Researcher: The target is a RelE-family toxin from a Nocardioidaceae toxin-antitoxin system, and the binder is a nanobody, numbered sequentially along its chain.

Target: MKTEPHISGSAQNDIAHALEWSFETFGAAAEARYAALVAAAIAHAAQGPDGLGFKKRAELPGDVLSWHLSQSIMHSAGGRVRKPRHVLICRWVGDQLQVARLLHEVQDPALNFDPTTDWA

Starting binder: QVQLVESGGGSVQAGGSLRLSCAASGVIDGILRMGWFRQAPGKQREFVAAIHVLIDISYYADSVKGRFTITRDNAKNTMYLQMDSLKPEDTAVYYCNAVGVDEGNTLYEYWGQGTQVTVSS

Modelled complex:
């Protein structure tokens, strides 16, 4: 049994901002679907470090991976989110998945990720 | 199929604290997310805080971040909102909300009746 994923304070803030925006723009049902997708994506990615949705981020310091939420749209409860636009910024420390950020796909992680603070 | 009952509202001076409770009963196995919303007179209902059932993620509106804390007691099927450093702007009816799925994977929303919070200067 793998160790429960770690979701950093920065990642929690990112998730909160995305969900608040979704609620304000599209209403409560859309917010709930997106939250369910985020939860499903973290659980899907946490199944193992060889998951097919991981992309190596060699331009970032450390063994950083990304996981686009679109990789998990068939895993979320409450119906499918259309065209999700966010990417988890992750790493494995032993058997624990750690999530540092949830970034919009157009954001450059090299400019929007701080490896000294975002893992906490 | 799910009933939500809020409690813990009341009146408090600015800077004070209140703790709201939301007890869930009925067919609760399908609940995915629980949360708090609030509505001040003449304003639209706004998001306050939520907690995910499947993973331990809590998130908050910017206006309450650092002051409010949402928690869940799985054994009692009860969600709590600890409200500290209260301001007059926090005056509203607070509603418990839950989102769940049925056997057919259809989303349903459930709402409590609301509890009044009044913060005086």
């Amino acid at each position: 049994m793998k160790t429960e994923p770690h979701i950093s304070g920065s990642a929690q803030n990112d998730i909160a901002h995305a969900l608040e925006w979704s609620f304000e723009t599209f209403g409560a049902a859309a917010e709930a679907r997106y939250a369910a997708l985020v939860a499903a994506a973290i659980a899907h990615a946490a199944q193992g470090p060889d998951g097919l949705g991981f992309k190596k981020r060699a331009e970032l310091p450390g063994d950083v991976l990304s996981w686009h939420l679109s990789q998990s749209i068939m895993h979320s409860a409450g119906g499918r989110v259309r065209k999700p636009r966010h990417v988890l910024i992750c790493r494995w420390v032993g058997d624990q998945l750690q999530v540092a950020r949830l970034l919009h796909e157009v954001q450059d992680p090299a400019l929007n990720f701080d490896p000294t603070t975002d893992w906490a | 199929q799910v009933q939500l009952v809020e409690s813990g509202g009341g009146s408090v001076q600015a800077g004070g604290s209140l703790r709201l409770s939301c007890a869930a009963s009925g067919v609760i196995d399908g609940i995915l997310r629980m949360g708090w919303f609030r509505q001040a007179p003449g304003k639209q209902r706004e998001f306050v805080a939520a907690i995910h059932v499947l993973i331990d993620i809590s998130y908050y509106a910017d206006s309450v971040k650092g002051r409010f804390t949402i928690t869940r007691d799985n054994a009692k099927n009860t969600m709590y909102l600890q409200m500290d450093s209260l301001k007059p702007e926090d005056t509203a009816v607070y509603y418990c909300n839950a989102v769940g799925v049925d056997e057919g994977n259809t989303l349903y929303e459930y709402w409590g009746q609301g509890t009044q919070v009044t913060v005086s200067s």

What is the site like?

Modeller: It is an alanine-rich helical surface, with larger hydrophobic residues such as I15, L19 and F23, charges at E20, E31 and R33, and a neighbouring loop from S76 to G79. All structures and binding effects here come from computation, not experiment. Each design is compared with the reference, meaning the best design so far.

Researcher: Suppose S58→R and L107→H are present. Does the nanobody become a poorer binder?

Modeller: Yes, it is predicted to be poorer. In CDR2, S58 only grazes the target's Q12, and arginine finds no steady partner. In CDR3, L107 rests on the target's R33 and G78; histidine packs against A29 and R33 and hydrogen-bonds to R33, but leaves G78. The pose shifts, and binder N105 loses its hydrogen bond to G78. Either substitution could be responsible.

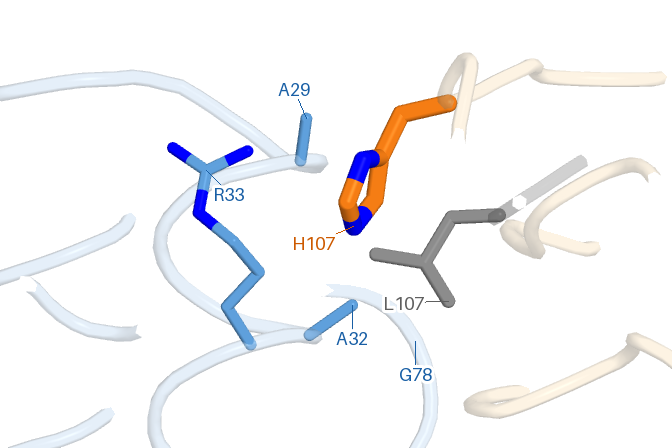
L107→H beside target A29, R33 and G78, with the old side chain gray, the new one orange and target residues blue. Throughout, dashed lines are the polar contacts of just the one model drawn; some don't hold up in repeat predictions, and the text doesn't count them.

Researcher: Does a design with H52→F and N105→D bind more tightly than the reference?

Modeller: No, about as tightly in the prediction, so neither is kept. In CDR2, phenylalanine retains the histidine's contact with target A35 and adds I15. In CDR3, aspartate still hydrogen-bonds to target G78, backbone to backbone, while its packing moves to A77. The added contact brings no net gain.

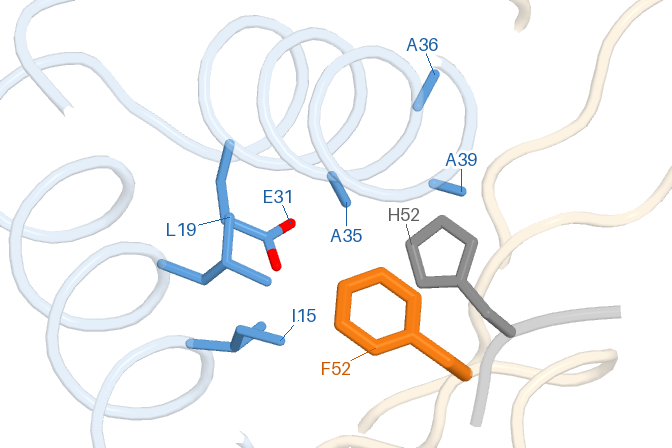
H52→F near target I15, L19, E31 and A35.

Researcher: Would you label Y59→F with E109→Y beneficial, detrimental or neutral?

Modeller: Detrimental to predicted binding, and no reliable pose emerges. Y59 in CDR2 lies against target A16 and L19 and hydrogen-bonds to E31, whereas E109 in CDR3 hardly reaches A28. Phenylalanine lacks the hydroxyl for that bond, a plausible cause, though the new tyrosine may also contribute.

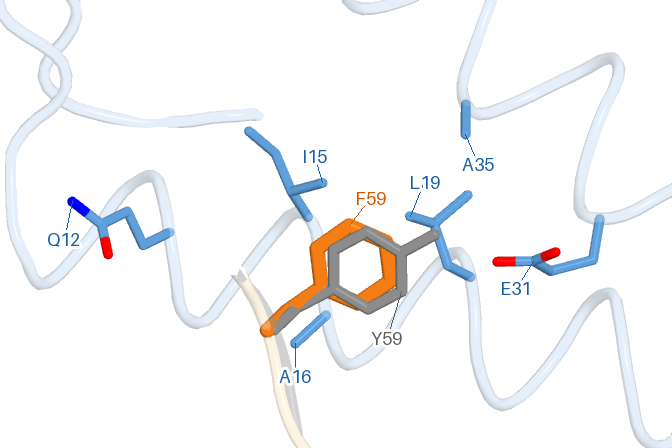
Y59→F laid onto the reference pose, near target A16, L19 and E31.

Researcher: What happens to binding with R33→H and L107→A?

Modeller: Predicted binding gets much weaker, with no dependable placement. The binder's R33, in CDR1, forms a salt bridge with target E31, which the shorter, mostly uncharged histidine is unlikely to replace. Alanine also removes most of the side chain that covers the target's R33 and G78. Both losses may count.

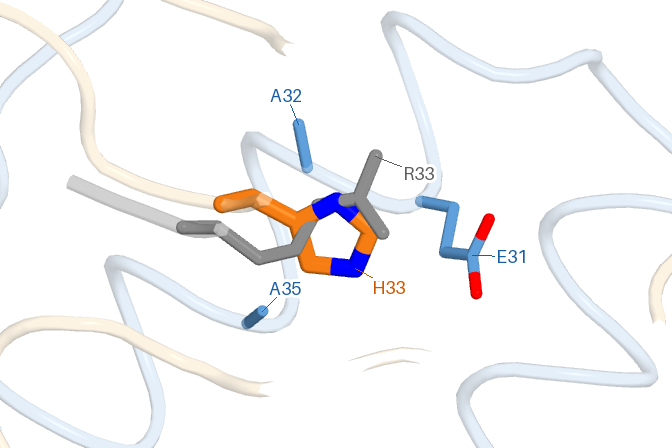
R33→H near target E31, A32 and A35.

Researcher: I'm curious whether R33→Y, I57→T and E109→S leave the target bound more firmly.

Modeller: No, far less firmly by prediction, and again the pose is uncertain. I57 in CDR2 only skims target I7, I15 and I42, and E109 skims A28. Tyrosine cannot supply the positive charge facing target E31, so I suspect that lost salt bridge most, although the three effects cannot be separated.

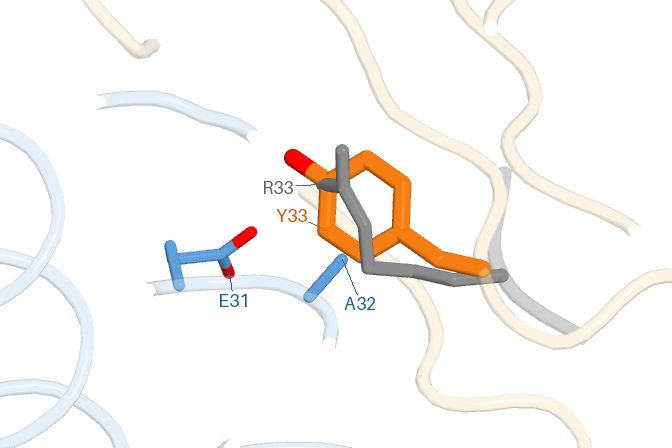
R33→Y laid onto the reference pose, beside target E31 and A32.

Researcher: Suppose we have V99→I alone. Is that a poorer binder?

Modeller: No, it is predicted to be a far better one, and becomes the reference. Valine in CDR3 touches target A32, while isoleucine spans both A28 and A32. Alanines leave room on a helix surface, and the extra carbon probably fills it. Elsewhere, binder I57 settles against A16, and framework K65 gains a salt bridge with target E20.

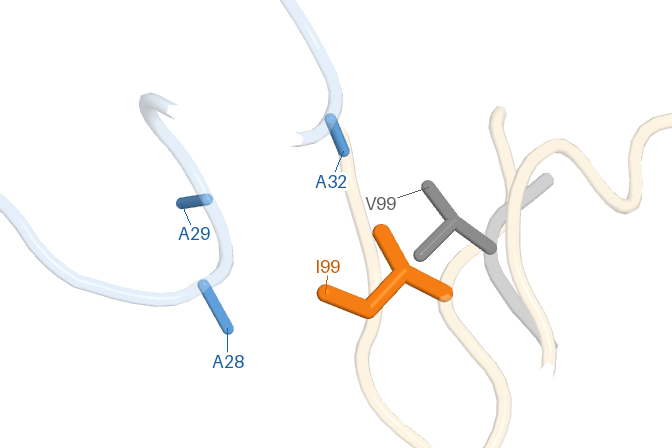
V99→I against target A28, A29 and A32.

Researcher: Does adding L54→F, V101→Y and L107→K give tighter binding than this reference?

Modeller: No, modelled binding is much looser. In CDR3, tyrosine goes well beyond valine's slight contact with the target loop, packing on R33, G78 and G79 and hydrogen-bonding to R33 and the A29 backbone. But phenylalanine in CDR2 gives up leucine's packing on A36 and A39, lysine keeps only A29 of leucine's three partners, and binder I99 leaves A32. Those losses seem to outweigh the gains, and lysine may be repelled by the target's R33.

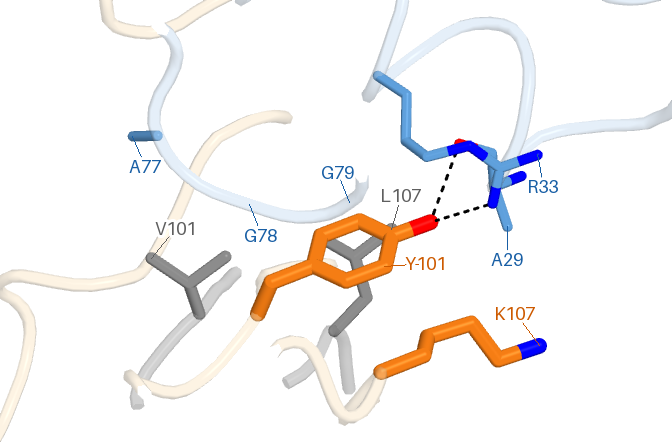
V101→Y and L107→K around target A29, R33 and G78.

Researcher: Which label fits R33→N with L54→I: beneficial, detrimental or neutral?

Modeller: Strongly detrimental, according to the prediction. Asparagine only brushes target E31 and A35, and the salt bridge is gone. Isoleucine holds no steady contact where leucine meets A36 and A39. The pose moves, and binder H52 loses the packing on L19 and hydrogen bond to E31 that it has in this reference. The missing charge is again a likely contributor.

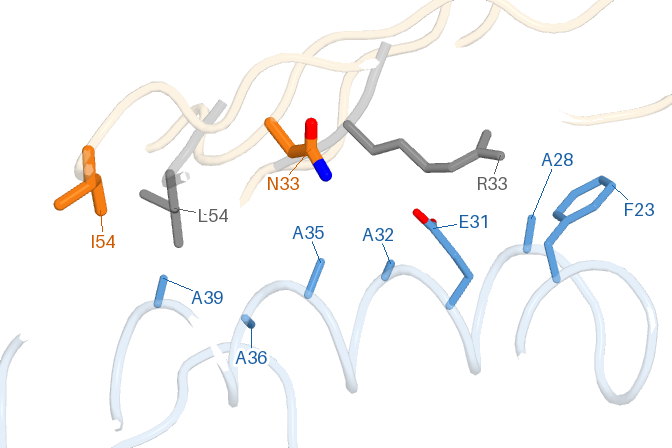
R33→N and L54→I near target E31, A35, A36 and A39.

Researcher: What happens if we go with N105→D by itself?

Modeller: Predicted binding is roughly unchanged, so the reference stays. Asparagine packs on target A77 and G78 and hydrogen-bonds to the G78 backbone. Aspartate drops A77 but bonds to the backbones of both G78 and G79. These similarly sized polar residues appear to suit the loop equally.

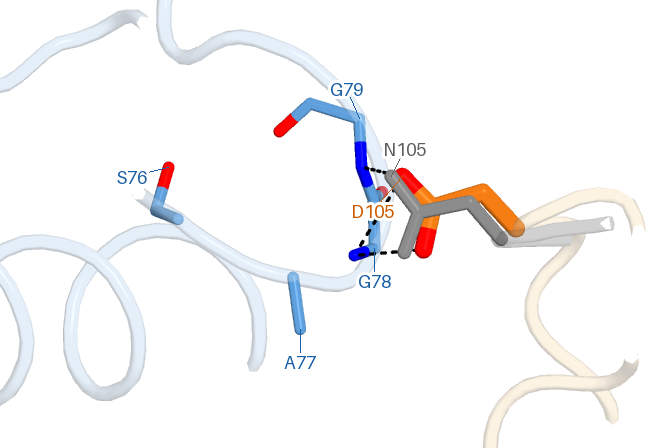
N105→D beside the target loop from S76 to G79.

Researcher: And does L107→T leave the target held more firmly?

Modeller: No, less firmly in the prediction. Threonine still packs on the target's R33 and G78 and adds a hydrogen bond to R33, but loses A29. Binder Y59 also lets go of L19, and the K65 salt bridge to E20 disappears. Leucine's larger nonpolar surface seems worth more here than a hydrogen bond.

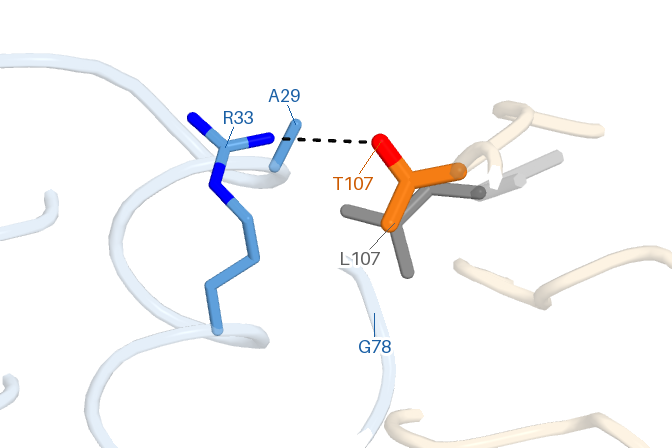
L107→T near target A29, R33 and G78.

Researcher: Suppose the binder carries L32→V. Is it poorer?

Modeller: Yes, predicted to be much poorer. Leucine in CDR1 reaches target A77, whereas valine scarcely touches A32. The neighbouring binder R33 also loses its packing against target E31. Valine is probably too small to make useful contact from here.

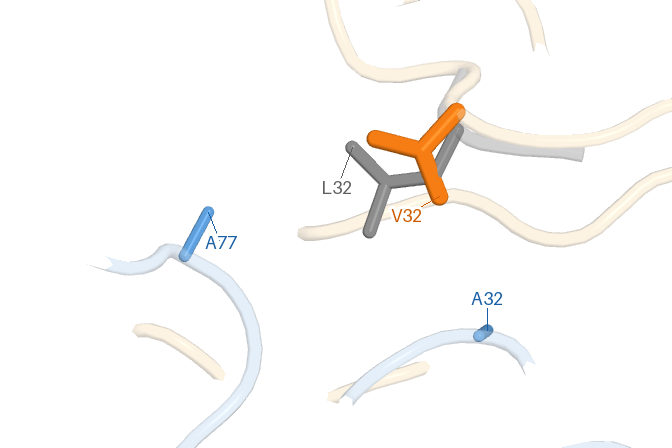
L32→V near target A32 and A77.

Researcher: Does the design with H52→R, I55→P and E109→I bind more tightly?

Modeller: No, far less tightly as modelled, with no trustworthy pose. It replaces the histidine contacting target L19, E31 and A35, the CDR2 isoleucine lying on A35, V38 and A39, and the peripheral glutamate near A28. Arginine may be awkward on this largely nonpolar patch, and proline may distort CDR2, but neither is isolated.

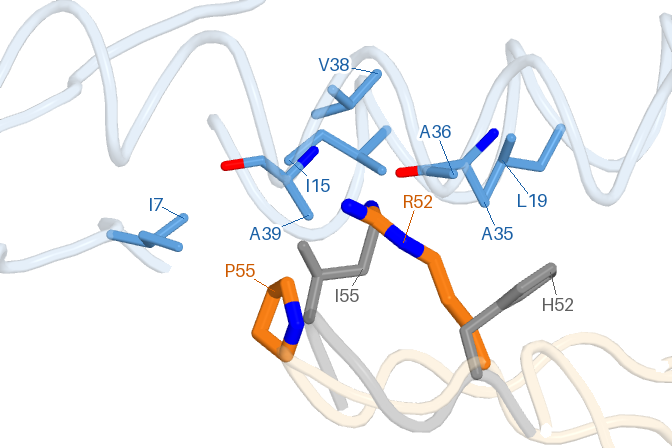
H52→R and I55→P laid onto the reference pose, near target L19, A35, V38 and A39.

Researcher: Are L32→I, I57→V and N105→D together beneficial, detrimental or neutral?

Modeller: Beneficial in the prediction, and all three enter the reference. Binder residue 32 trades target A77 for A32, V57 keeps I15 and A16 while releasing Q12, and D105 retains the hydrogen bond to G78. Binder V101 now packs on G78 too. Since N105→D alone is neutral, the gain probably involves one or both hydrophobic substitutions, though the contacts don't clearly explain it.

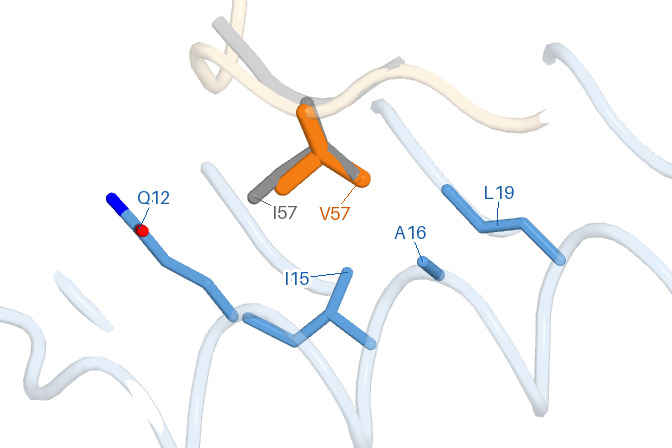
I57→V beside target Q12, I15 and A16.

Researcher: What happens to binding with V57→I, I99→V and D105→G?

Modeller: It is expected to weaken greatly. I57 only grazes target I15, V99 loses A28, and glycine gives up the hydrogen bond and packing at G78. The pose shifts, pulling binder H52 off L19 and E31. Undoing the earlier gain at position 99 probably accounts for some of this.

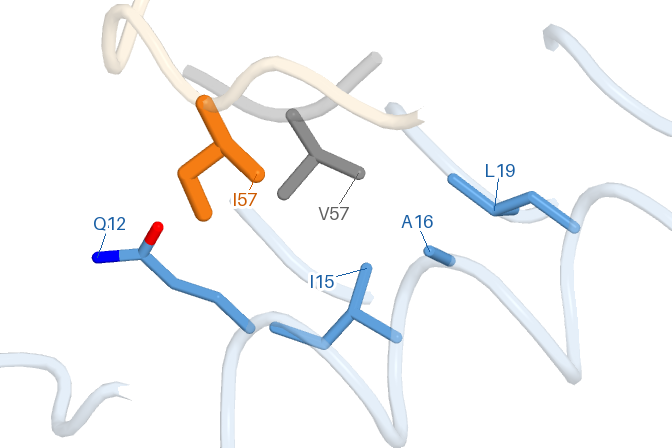
V57→I near target I15 and A16.

Researcher: I'd like to know whether H52→V and L54→E leave the target bound more firmly.

Modeller: Yes, more firmly by prediction, so both are kept. Valine retains target A35 but gives up L19 and the hydrogen bond to E31. Glutamate packs on A39, where leucine meets A36. Binder I55 gains I7 and I15, and I32 moves from A32 to A36. The pair may let CDR2 sit more snugly, but neither can take the credit alone.

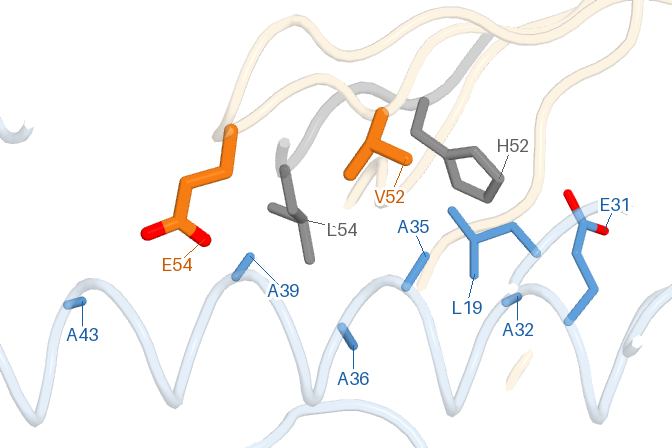
H52→V and L54→E near target A35, A36 and A39.

Researcher: Which design is best overall?

Modeller: That one, carrying L32→I, H52→V, L54→E, I57→V, V99→I and N105→D. Its predicted binding is far better than the start's, and its interface is modelled with confidence.

Final binder: QVQLVESGGGSVQAGGSLRLSCAASGVIDGIIRMGWFRQAPGKQREFVAAIVVEIDVSYYADSVKGRFTITRDNAKNTMYLQMDSLKPEDTAVYYCNAIGVDEGDTLYEYWGQGTQVTVSS

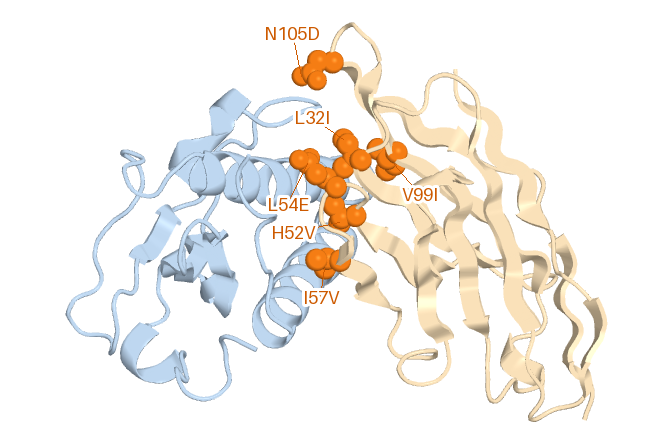
The final complex, with the target pale blue, the binder pale orange and side chains that differ from the start as orange spheres.

Researcher: So what does this target want from a binder?

Modeller: The predictions favor aliphatic side chains fitted to its helices. The clearest case is binder I99 over target A28 and A32. Binder I32 covers A36, V52 covers A35, I55 and V57 meet I15, and L107 lies across A29, R33 and G78. Framework F37 and F47 pack on target F23.

Around that packing, they favor binder R33 and Y59 pairing with target E31, K65 pairing with E20, and asparagine or aspartate at 105 against the loop backbone. Glutamate is accommodated at 54 alongside V52.

They argue against shrinking binder position 32 or 99 to valine, or trading L107 for a polar residue. Designs that replace binder R33, Y59 or I55 also fare worse, though always with other substitutions present. On this surface, extra hydrogen bonds do not appear to make up for lost hydrophobic fit.